# Interface edits in a minibinder against bacterial polynucleotide kinase

Target, bacterial polynucleotide kinase: MSKQGWIGVDLDGTLASYDNWKGVGHVGAPLMPMVNRVKQWLEEGVEVRIMTARAWSDGSVGRNLEVAVNTEAIQAWCKEHIGVVLPVTCTKDYFMVELWDDRAVRVDRNTGEPCAGCKGH

Starting minibinder: EIYRVRATFRDNNDTETSFVVYVDDNGTVYIAPGDDDFEAPAVVFPDGSIDDDGRIEFRTNDDIFFIDPDGTLTAEPAQ

Here is the predicted structure of the unmutated complex.
């Protein structure tokens, strides 16, 4: 799918259960409705990337280690629960066509208005 | 035989943070998430080593990390 876009999927609270932070490298149990949706997209040839703040670094040595630990844990988790290793990123690029995220508010295009029932703060 | 060290650094919130790091005889580095010492699934970095002084070295895609016996963490860019 070199010309098709990719779908970004958030990890904590979207793909994996999350109730509180349990440390770098820890990933919660799979949320099967979302896991099954990702599997279906992959079967259809859609590119999927894990879109997570866990991959963000300020360039410090400590944060770089945290990112390395998080990335390895997430990719192992994806292999176990989805069946493949997926790219992990914190960066939206031009080719991201959708974002699935429990902390997102969908805004109706060209209106400046959130969708009905999608309220942020 | 497994060698164990606690690597310590200050995080973005100026909070002291640490990892418990294990290295086996083959140079495989294991980092247990949270407080688990070894029984929880560890994050594995297979391309590591430990020298005679107890200094651990291991490589990721972006960095080569070093952990001194006193737990001091440093890094340089991977080449």
């Amino acid at each position: 799918m070199s010309k098709q876009g990719w779908i970004g999927v958030d990890l904590d609270g979207t793909l994996a259960s999350y109730d509180n932070w349990k440390g770098v490298g820890h990933v919660g149990a799979p949320l099967m409705p979302m896991v099954n949706r990702v599997k279906q997209w992959l079967e259809e040839g859609v590119e999927v990337r894990i879109m997570t703040a866990r991959a963000w670094s300020d360039g410090s040595v400590g944060r770089n280690l945290e990112v390395a630990v998080n990335t390895e844990a997430i990719q192992a988790w994806c292999k176990e629960h989805i069946g493949v290793v997926l790219p992990v990123t914190c960066t939206k690029d031009y080719f991201m066509v959708e974002l699935w995220d429990d902390r997102a508010v969908r805004v109706d295009r060209n209106t400046g208005e959130p969708c009905a029932g999608c309220k942020g703060h | 035989e497994i060698y164990r060290v606690r690597a310590t650094f200050r995080d973005n919130n100026d909070t002291e943070t640490s990892f418990v790091v294990y290295v086996d005889d083959n140079g495989t580095v294991y980092i247990a998430p949270g407080d688990d010492d070894f029984e929880a699934p560890a994050v594995v970095f297979p391309d590591g080593s430990i020298d005679d002084d107890g200094r651990i070295e291991f490589r990721t895609n972006d960095d080569i990390f070093f952990i001194d016996p006193d737990g001091t963490l440093t890094a340089e860019p991977a080449q």

The site centres on a helical stretch of the target, where nonpolar Val61, Leu65, Ala68, Val69 and Ala73 lie among Gly62, Asn64, Glu66 and Glu72. Target loops add Val24, Gly25, Trp56 and Asp58. The binder meets this surface mainly through side chains on its β-strands.

All structures and outcomes here are computational predictions, not measurements. Each round edits the best design so far, called the reference, and is compared with it.

## Round 1: F45S and L73V

Binder Phe45, on strand 4, rests against target Ala68, Val69 and Glu72, while Leu73, on strand 8, meets target Val61 and Leu65. Here F45S with L73V sharply lowers predicted binding. No reliable bound arrangement emerges. Both edits remove nonpolar bulk facing the helix, a likely cause, though their effects cannot be separated.

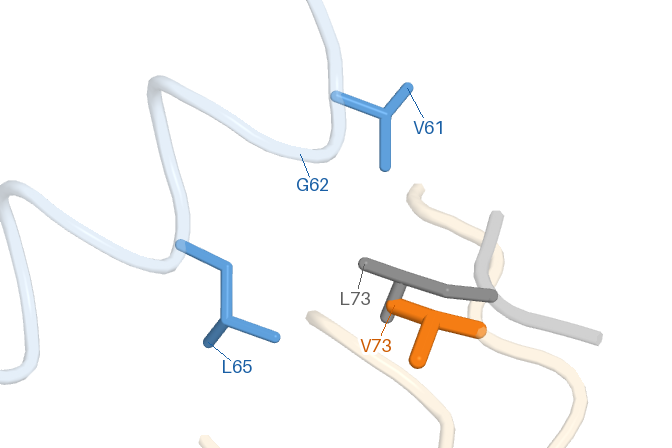
L73V near target Val61, Gly62 and Leu65, with the old side chain gray, the new one orange and target residues blue. These views use one predicted model apiece and draw its polar contacts as dashes; a bond that most other predictions lack is treated as absent in the text.

## Round 2: P33A and A75I

Binder Pro33, in a loop, touches target His26, and Ala75, on strand 8, touches target Val61. The predicted change in binding for P33A with A75I is a large decrease. Ala33 meets target Val24, Ile75 reaches target Val61 and Asn64, and binder Phe65 trades target Val61 for Ala68. Isoleucine may crowd Phe65, or the loop may need proline's rigidity.

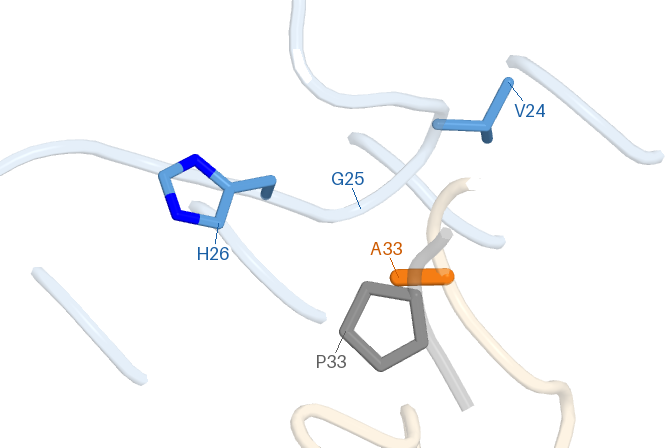
P33A beside target Val24, Gly25 and His26.

## Round 3: F58P

Binder Phe58, on strand 6, lies against target Leu65. In this binder, F58P greatly reduces predicted binding. The variant cannot be placed on the target with confidence. Proline lacks both the aromatic ring and a backbone NH for strand pairing, so it may damage contact and sheet alike.

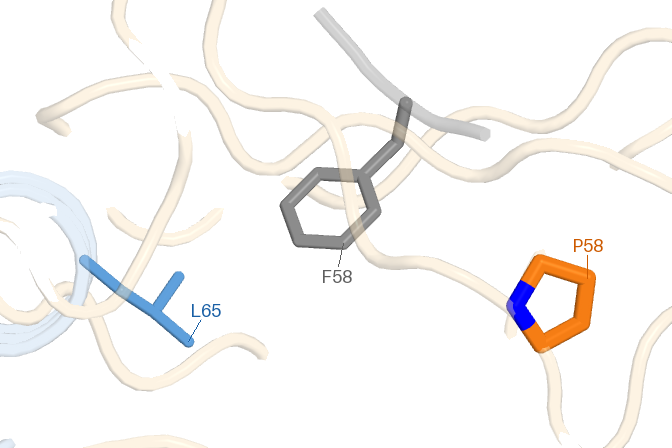
F58P laid onto the reference's pose, near target Leu65.

## Round 4: F45A

F45A removes the binder ring that covers target Ala68, Val69 and Glu72. The mutant is expected to bind less avidly than the reference. Ala45 makes no lasting contact, and binder Val43 loses target Val69 and Glu72. New contacts, from binder Asn12 to target Asp58 and binder Val44 to target Val69, apparently cannot replace the ring's coverage of the helix.

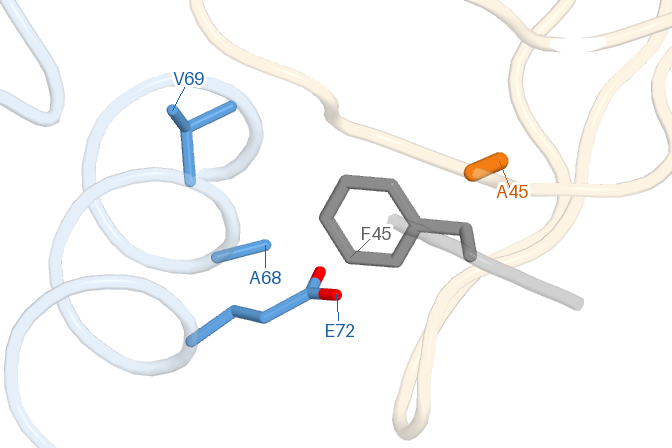
F45A opposite target Ala68, Val69 and Glu72.

## Round 5: A42D

Binder Ala42, on strand 4, has no consistent contact with the target. With A42D, the binder is predicted to grip about the same. Asp42 also stays clear, which probably explains why its charge is tolerated. The starting design remains the reference.

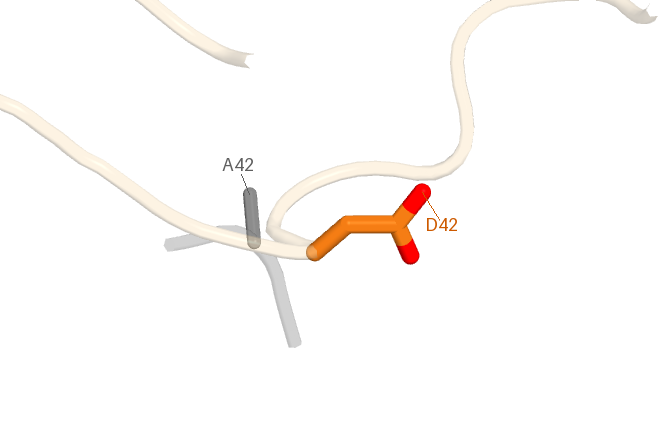
A42D, with no target residue close enough to draw.

## Round 6: N12P

Binder Asn12, in a loop, only grazes target Trp56, Asp58 and Ser60. The takeaway for N12P is that predicted binding improves. Pro12 settles against target Asp58, and its restricted backbone may steady the loop there. The edit is carried forward.

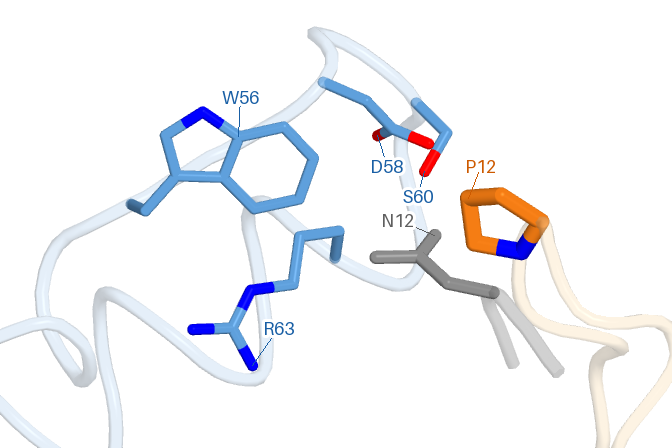
N12P near target Trp56, Asp58, Ser60 and Arg63.

## Round 7: F9Y and P12Y

Binder Phe9, on strand 1, lies over target Gly62 and Glu66, and binder Pro12 touches target Asp58. Here F9Y with P12Y raises predicted binding, and both enter the reference.

Tyr9 keeps the ring's contacts and adds a hydrogen bond to target Glu66, whose carboxylate suits a hydroxyl donor. Tyr12 leans on target Trp56. Binder Pro33 and Val43 also pick up target Gly25 and Ala73, respectively. The hydrogen bond, the aromatic pairing or both could explain the gain.

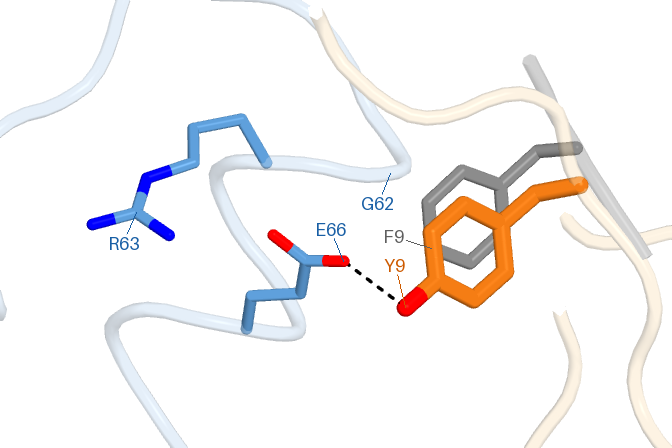
F9Y beside target Gly62, Arg63 and Glu66.

## Round 8: F19Y

Binder Phe19, on strand 2, sits among target Val24, Leu65, Glu66 and Val69. The computed change in binding for F19Y is a decrease. Tyr19 retains only Val24, and the contacts just gained with target Gly25 and Ala73 disappear. This largely nonpolar spot probably accommodates a hydroxyl poorly, displacing the ring.

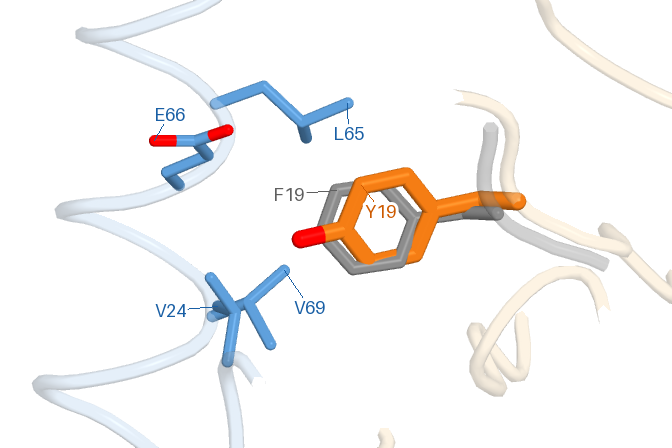
F19Y with target Val24, Leu65, Glu66 and Val69.

## Round 9: G34N and V43N

Binder Gly34, in a loop, shares a backbone hydrogen bond with target Val24. Val43, on strand 4, contacts target Val69, Glu72 and Ala73. In this binder, G34N with V43N leaves predicted binding essentially unaltered, and neither is kept.

Asn43 still touches target Val69 and hydrogen-bonds to its backbone and to Glu72, while binder Phe65 gains target Ala68. These gains may offset the lost bond to target Val24 and lost contacts with target Trp56 and Gly25.

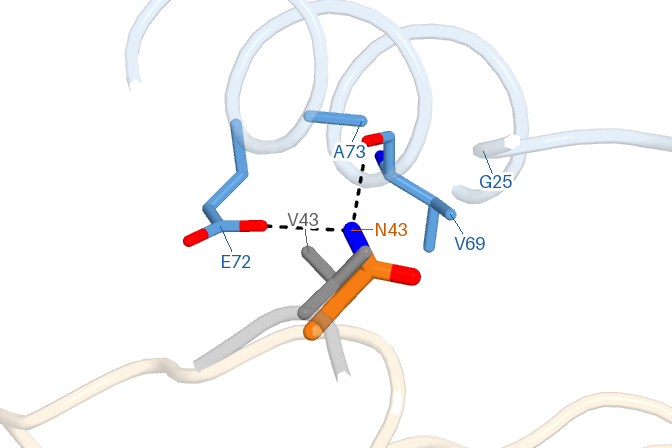
V43N near target Gly25, Val69, Glu72 and Ala73.

## Round 10: F45R and F58L

Binder Phe45 covers target Ala68, Val69 and Glu72, and binder Phe58 meets target Leu65. The mutant carrying F45R and F58L is expected to bind far less avidly than the reference.

Arg45 forms a salt bridge with target Glu72, and Leu58 still reaches target Leu65. However, the binder shifts: its Tyr9 gains target Arg63, while its Phe19 loses target Val24, Glu66 and Val69. A charge pair and a smaller hydrophobe seem poor substitutes for the rings.

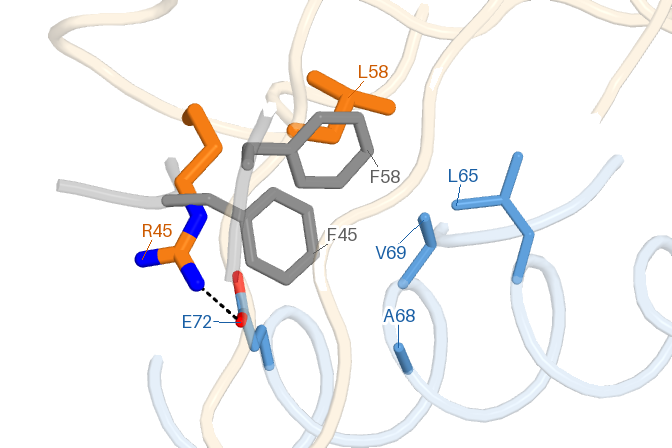
F45R and F58L with target Leu65, Ala68, Val69 and Glu72.

## Round 11: V44K and F45N

On binder strand 4, Val44 skims target Glu72, while Phe45 spans target Ala68, Val69 and Glu72. With V44K and F45N, the modelled grip is far worse. No dependable complex is obtained. Ring loss is the likelier cause given the earlier Phe45 variants, although lysine may contribute.

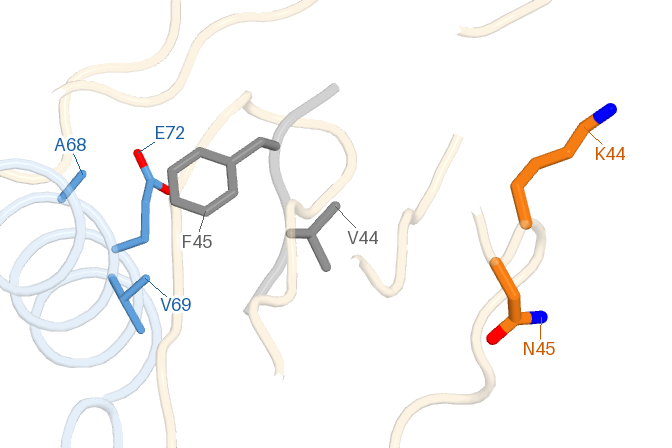
F45N and V44K laid onto the reference's pose, near target Ala68, Val69 and Glu72.

## Round 12: Y12P and D37P

In the binder's loops, Tyr12 touches target Trp56 and Asp37 hydrogen-bonds to target His26. The result for Y12P with D37P is that predicted binding deteriorates. Pro12 meets target Asp58 and Arg63, while Pro37 has no stable partner. Binder Pro33 moves from target Gly25 to Val24, and binder Val43 loses target Ala73. Giving up either the aromatic contact or the hydrogen bond could be responsible.

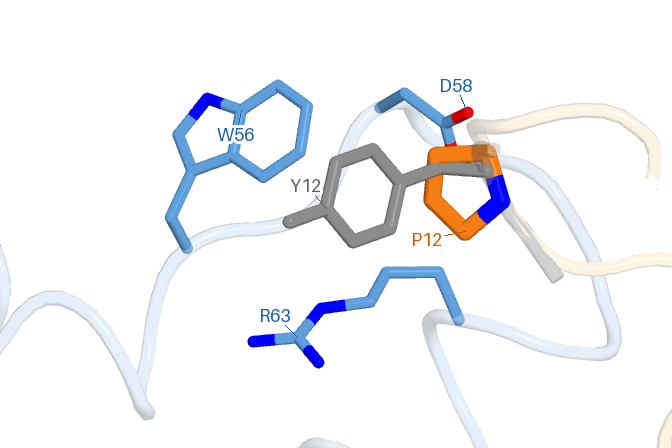
Y12P beside target Trp56, Asp58 and Arg63.

## Round 13: Y12R and D63H

Binder Tyr12 rests on target Trp56, and Asp63, on strand 7, brushes target Asn64. Here Y12R with D63H keeps predicted binding roughly steady, and the reference stands. Arg12 only grazes target Asp58, whereas His63 lies against target Asn64 and hydrogen-bonds to it. A gain at one position may balance a loss at the other.

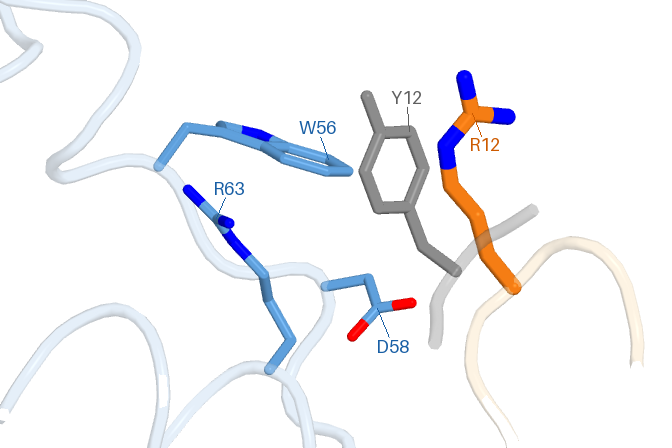
Y12R beside target Trp56, Asp58 and Arg63.

## Round 14: N13F and A42I

Neither binder Asn13, in a loop, nor Ala42, on strand 4, consistently touches the target. In this binder, N13F with A42I boosts predicted binding, and both are carried forward.

Ile42 reaches target Gly25, which binder Pro33 releases, and binder Phe45 loses target Val69. Phe13 makes no lasting contact. Glycine leaves its backbone exposed to a larger nonpolar neighbour, so Ile42 is a plausible contributor, but an indirect effect of Phe13 remains possible.

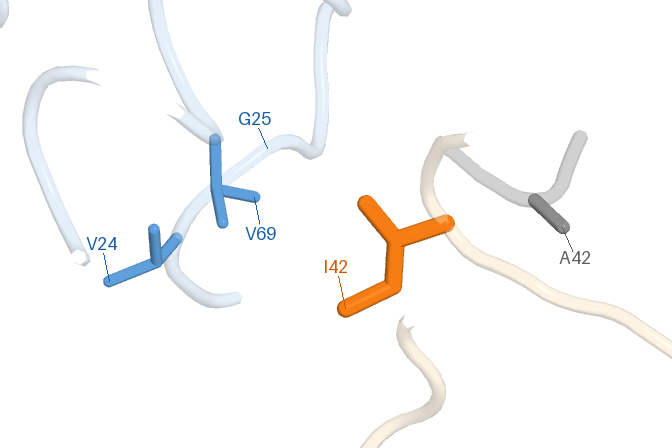
A42I near target Val24, Gly25 and Val69.

## Round 15: F45M

Binder Phe45 now contacts target Ala68 and Glu72. The F45M mutant is expected to bind less avidly than the reference. Met45 touches both and target Val69, and binder Pro46 gains target Glu72. Yet binder Ile42, Thr60 and Phe65 lose target Gly25, Ala68 and Val61, respectively. A flexible chain may support the surrounding interface less well than a rigid ring.

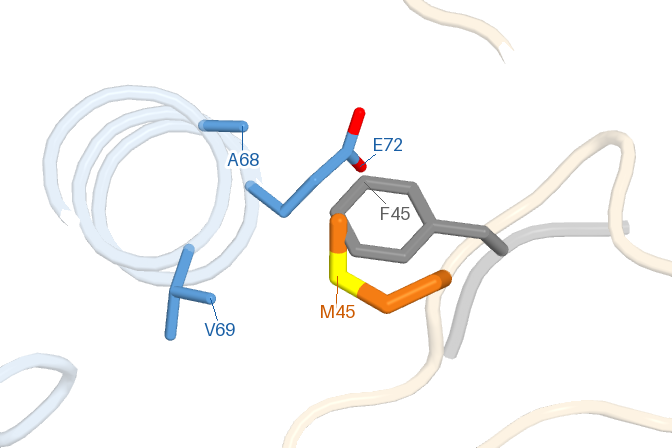
F45M opposite target Ala68, Val69 and Glu72.

## Round 16: T17K

Binder Thr17, on strand 2, is in marginal contact with target Glu66. With T17K, the predicted grip is about the same, and the edit is dropped. Lys17 stays marginal and forms no salt bridge, probably explaining the lack of benefit. Binder Ala40 gains target His26, and binder Pro41 replaces Ile42 against target Gly25.

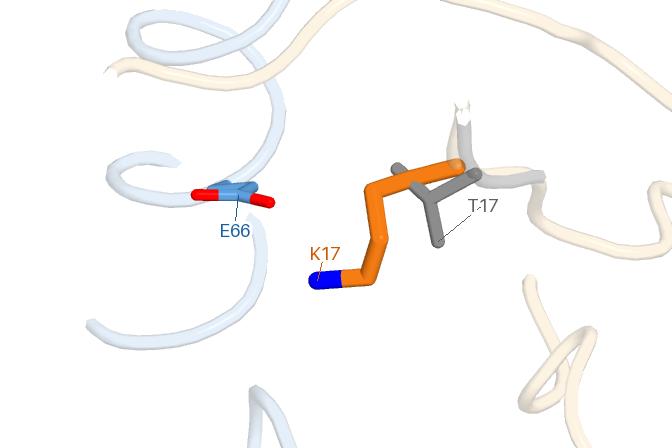
T17K near target Glu66.

## Round 17: V44R

Binder Val44 scarcely reaches target Glu72. The takeaway for V44R is that predicted binding holds about steady, so the reference is unchanged. Arg44 is similarly peripheral. Binder Phe38 gains target Lys22 and Gly23, and binder Glu39 forms a backbone hydrogen bond with that lysine, but Ile42 loses target Gly25. These shifts may cancel.

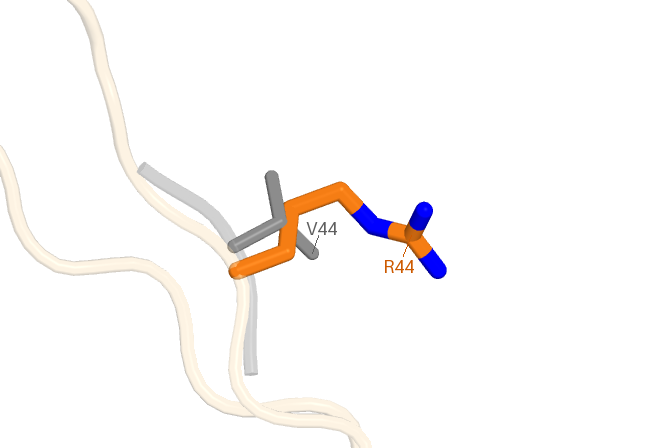
V44R, with no target residue near enough to show.

## Round 18: Y12F and V43I

Binder Tyr12 meets target Trp56, and binder Val43 meets target Val69, Glu72 and Ala73. Here Y12F with V43I lowers predicted binding. Both new residues keep those partners, and Phe12 adds target Asp58. Binder Phe45 regains target Val69, while Ile42 loses target Gly25. That loss is tolerated in rounds 16 and 17, so the contacts do not clearly explain the decline.

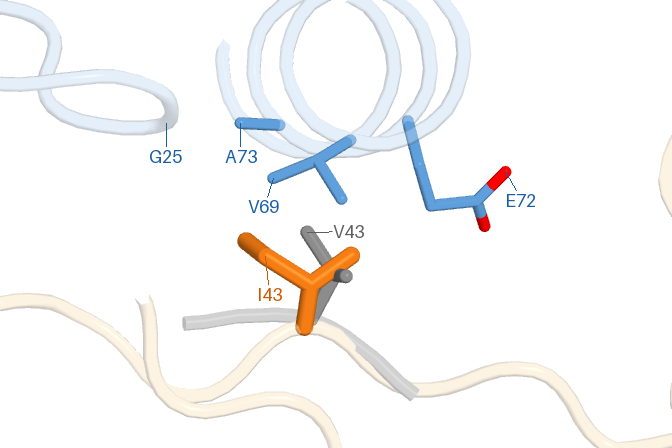
V43I near target Gly25, Val69, Glu72 and Ala73.

## Round 19: I42D and G48A

Binder Ile42 lies against target Gly25, while Gly48, on strand 5, has no regular target partner. The predicted change in binding for I42D with G48A is a decrease. Neither new residue holds a contact, and binder Val43 and Phe65 lose target Ala73 and Val61, respectively, although Phe45 regains target Val69. Since aspartate matches alanine in round 5, losing isoleucine seems likelier to matter than adding charge. G48A may also contribute.

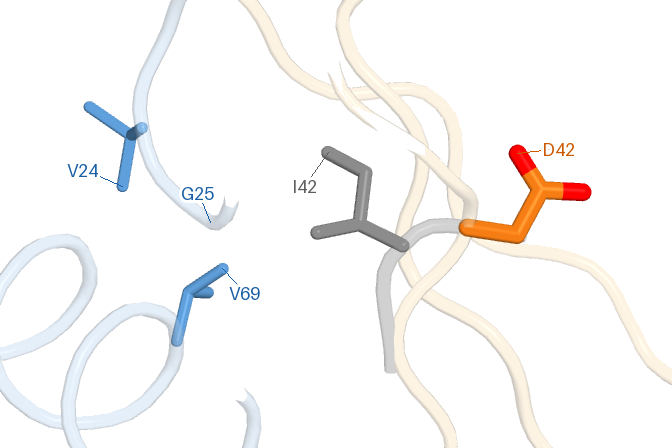
I42D near target Val24, Gly25 and Val69.

## The final design

The best design comes from round 14: EIYRVRATYRDYFDTETSFVVYVDDNGTVYIAPGDDDFEAPIVVFPDGSIDDDGRIEFRTNDDIFFIDPDGTLTAEPAQ

It differs from the start by F9Y, N12Y, N13F and A42I, and is predicted to bind far better, with a confidently modelled interface. Binder Asp11 sits near the like charge of target Glu66, a possible repulsion that no round tests.

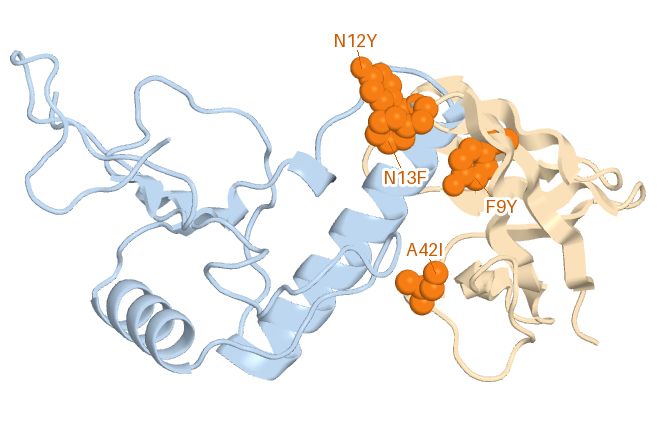
The final complex, with the target pale blue, the binder pale orange and side chains that differ from the start as orange spheres.

## What this target wants from a binder

The predictions favor a nonpolar, ring-rich sheet over target Val61, Leu65, Ala68 and Val69, built from binder Phe19, Val43, Phe45, Phe58, Phe65 and Leu73. Single edits support phenylalanine at positions 19, 45 and 58. At 45, even methionine falls short.

Around this core, they favor binder Tyr9 donating a hydrogen bond to target Glu66, Tyr12 against target Trp56, and nonpolar Ile42 against target Gly25, although each arrives in a paired edit. Positive charges at peripheral binder positions 17 and 44 bring no predicted benefit.

The changes to avoid are small, polar or charged replacements for binder Phe45, a hydroxyl on Phe19, and proline in the strand at position 58. Polar groups appear most useful where they add a hydrogen bond while preserving the existing packing.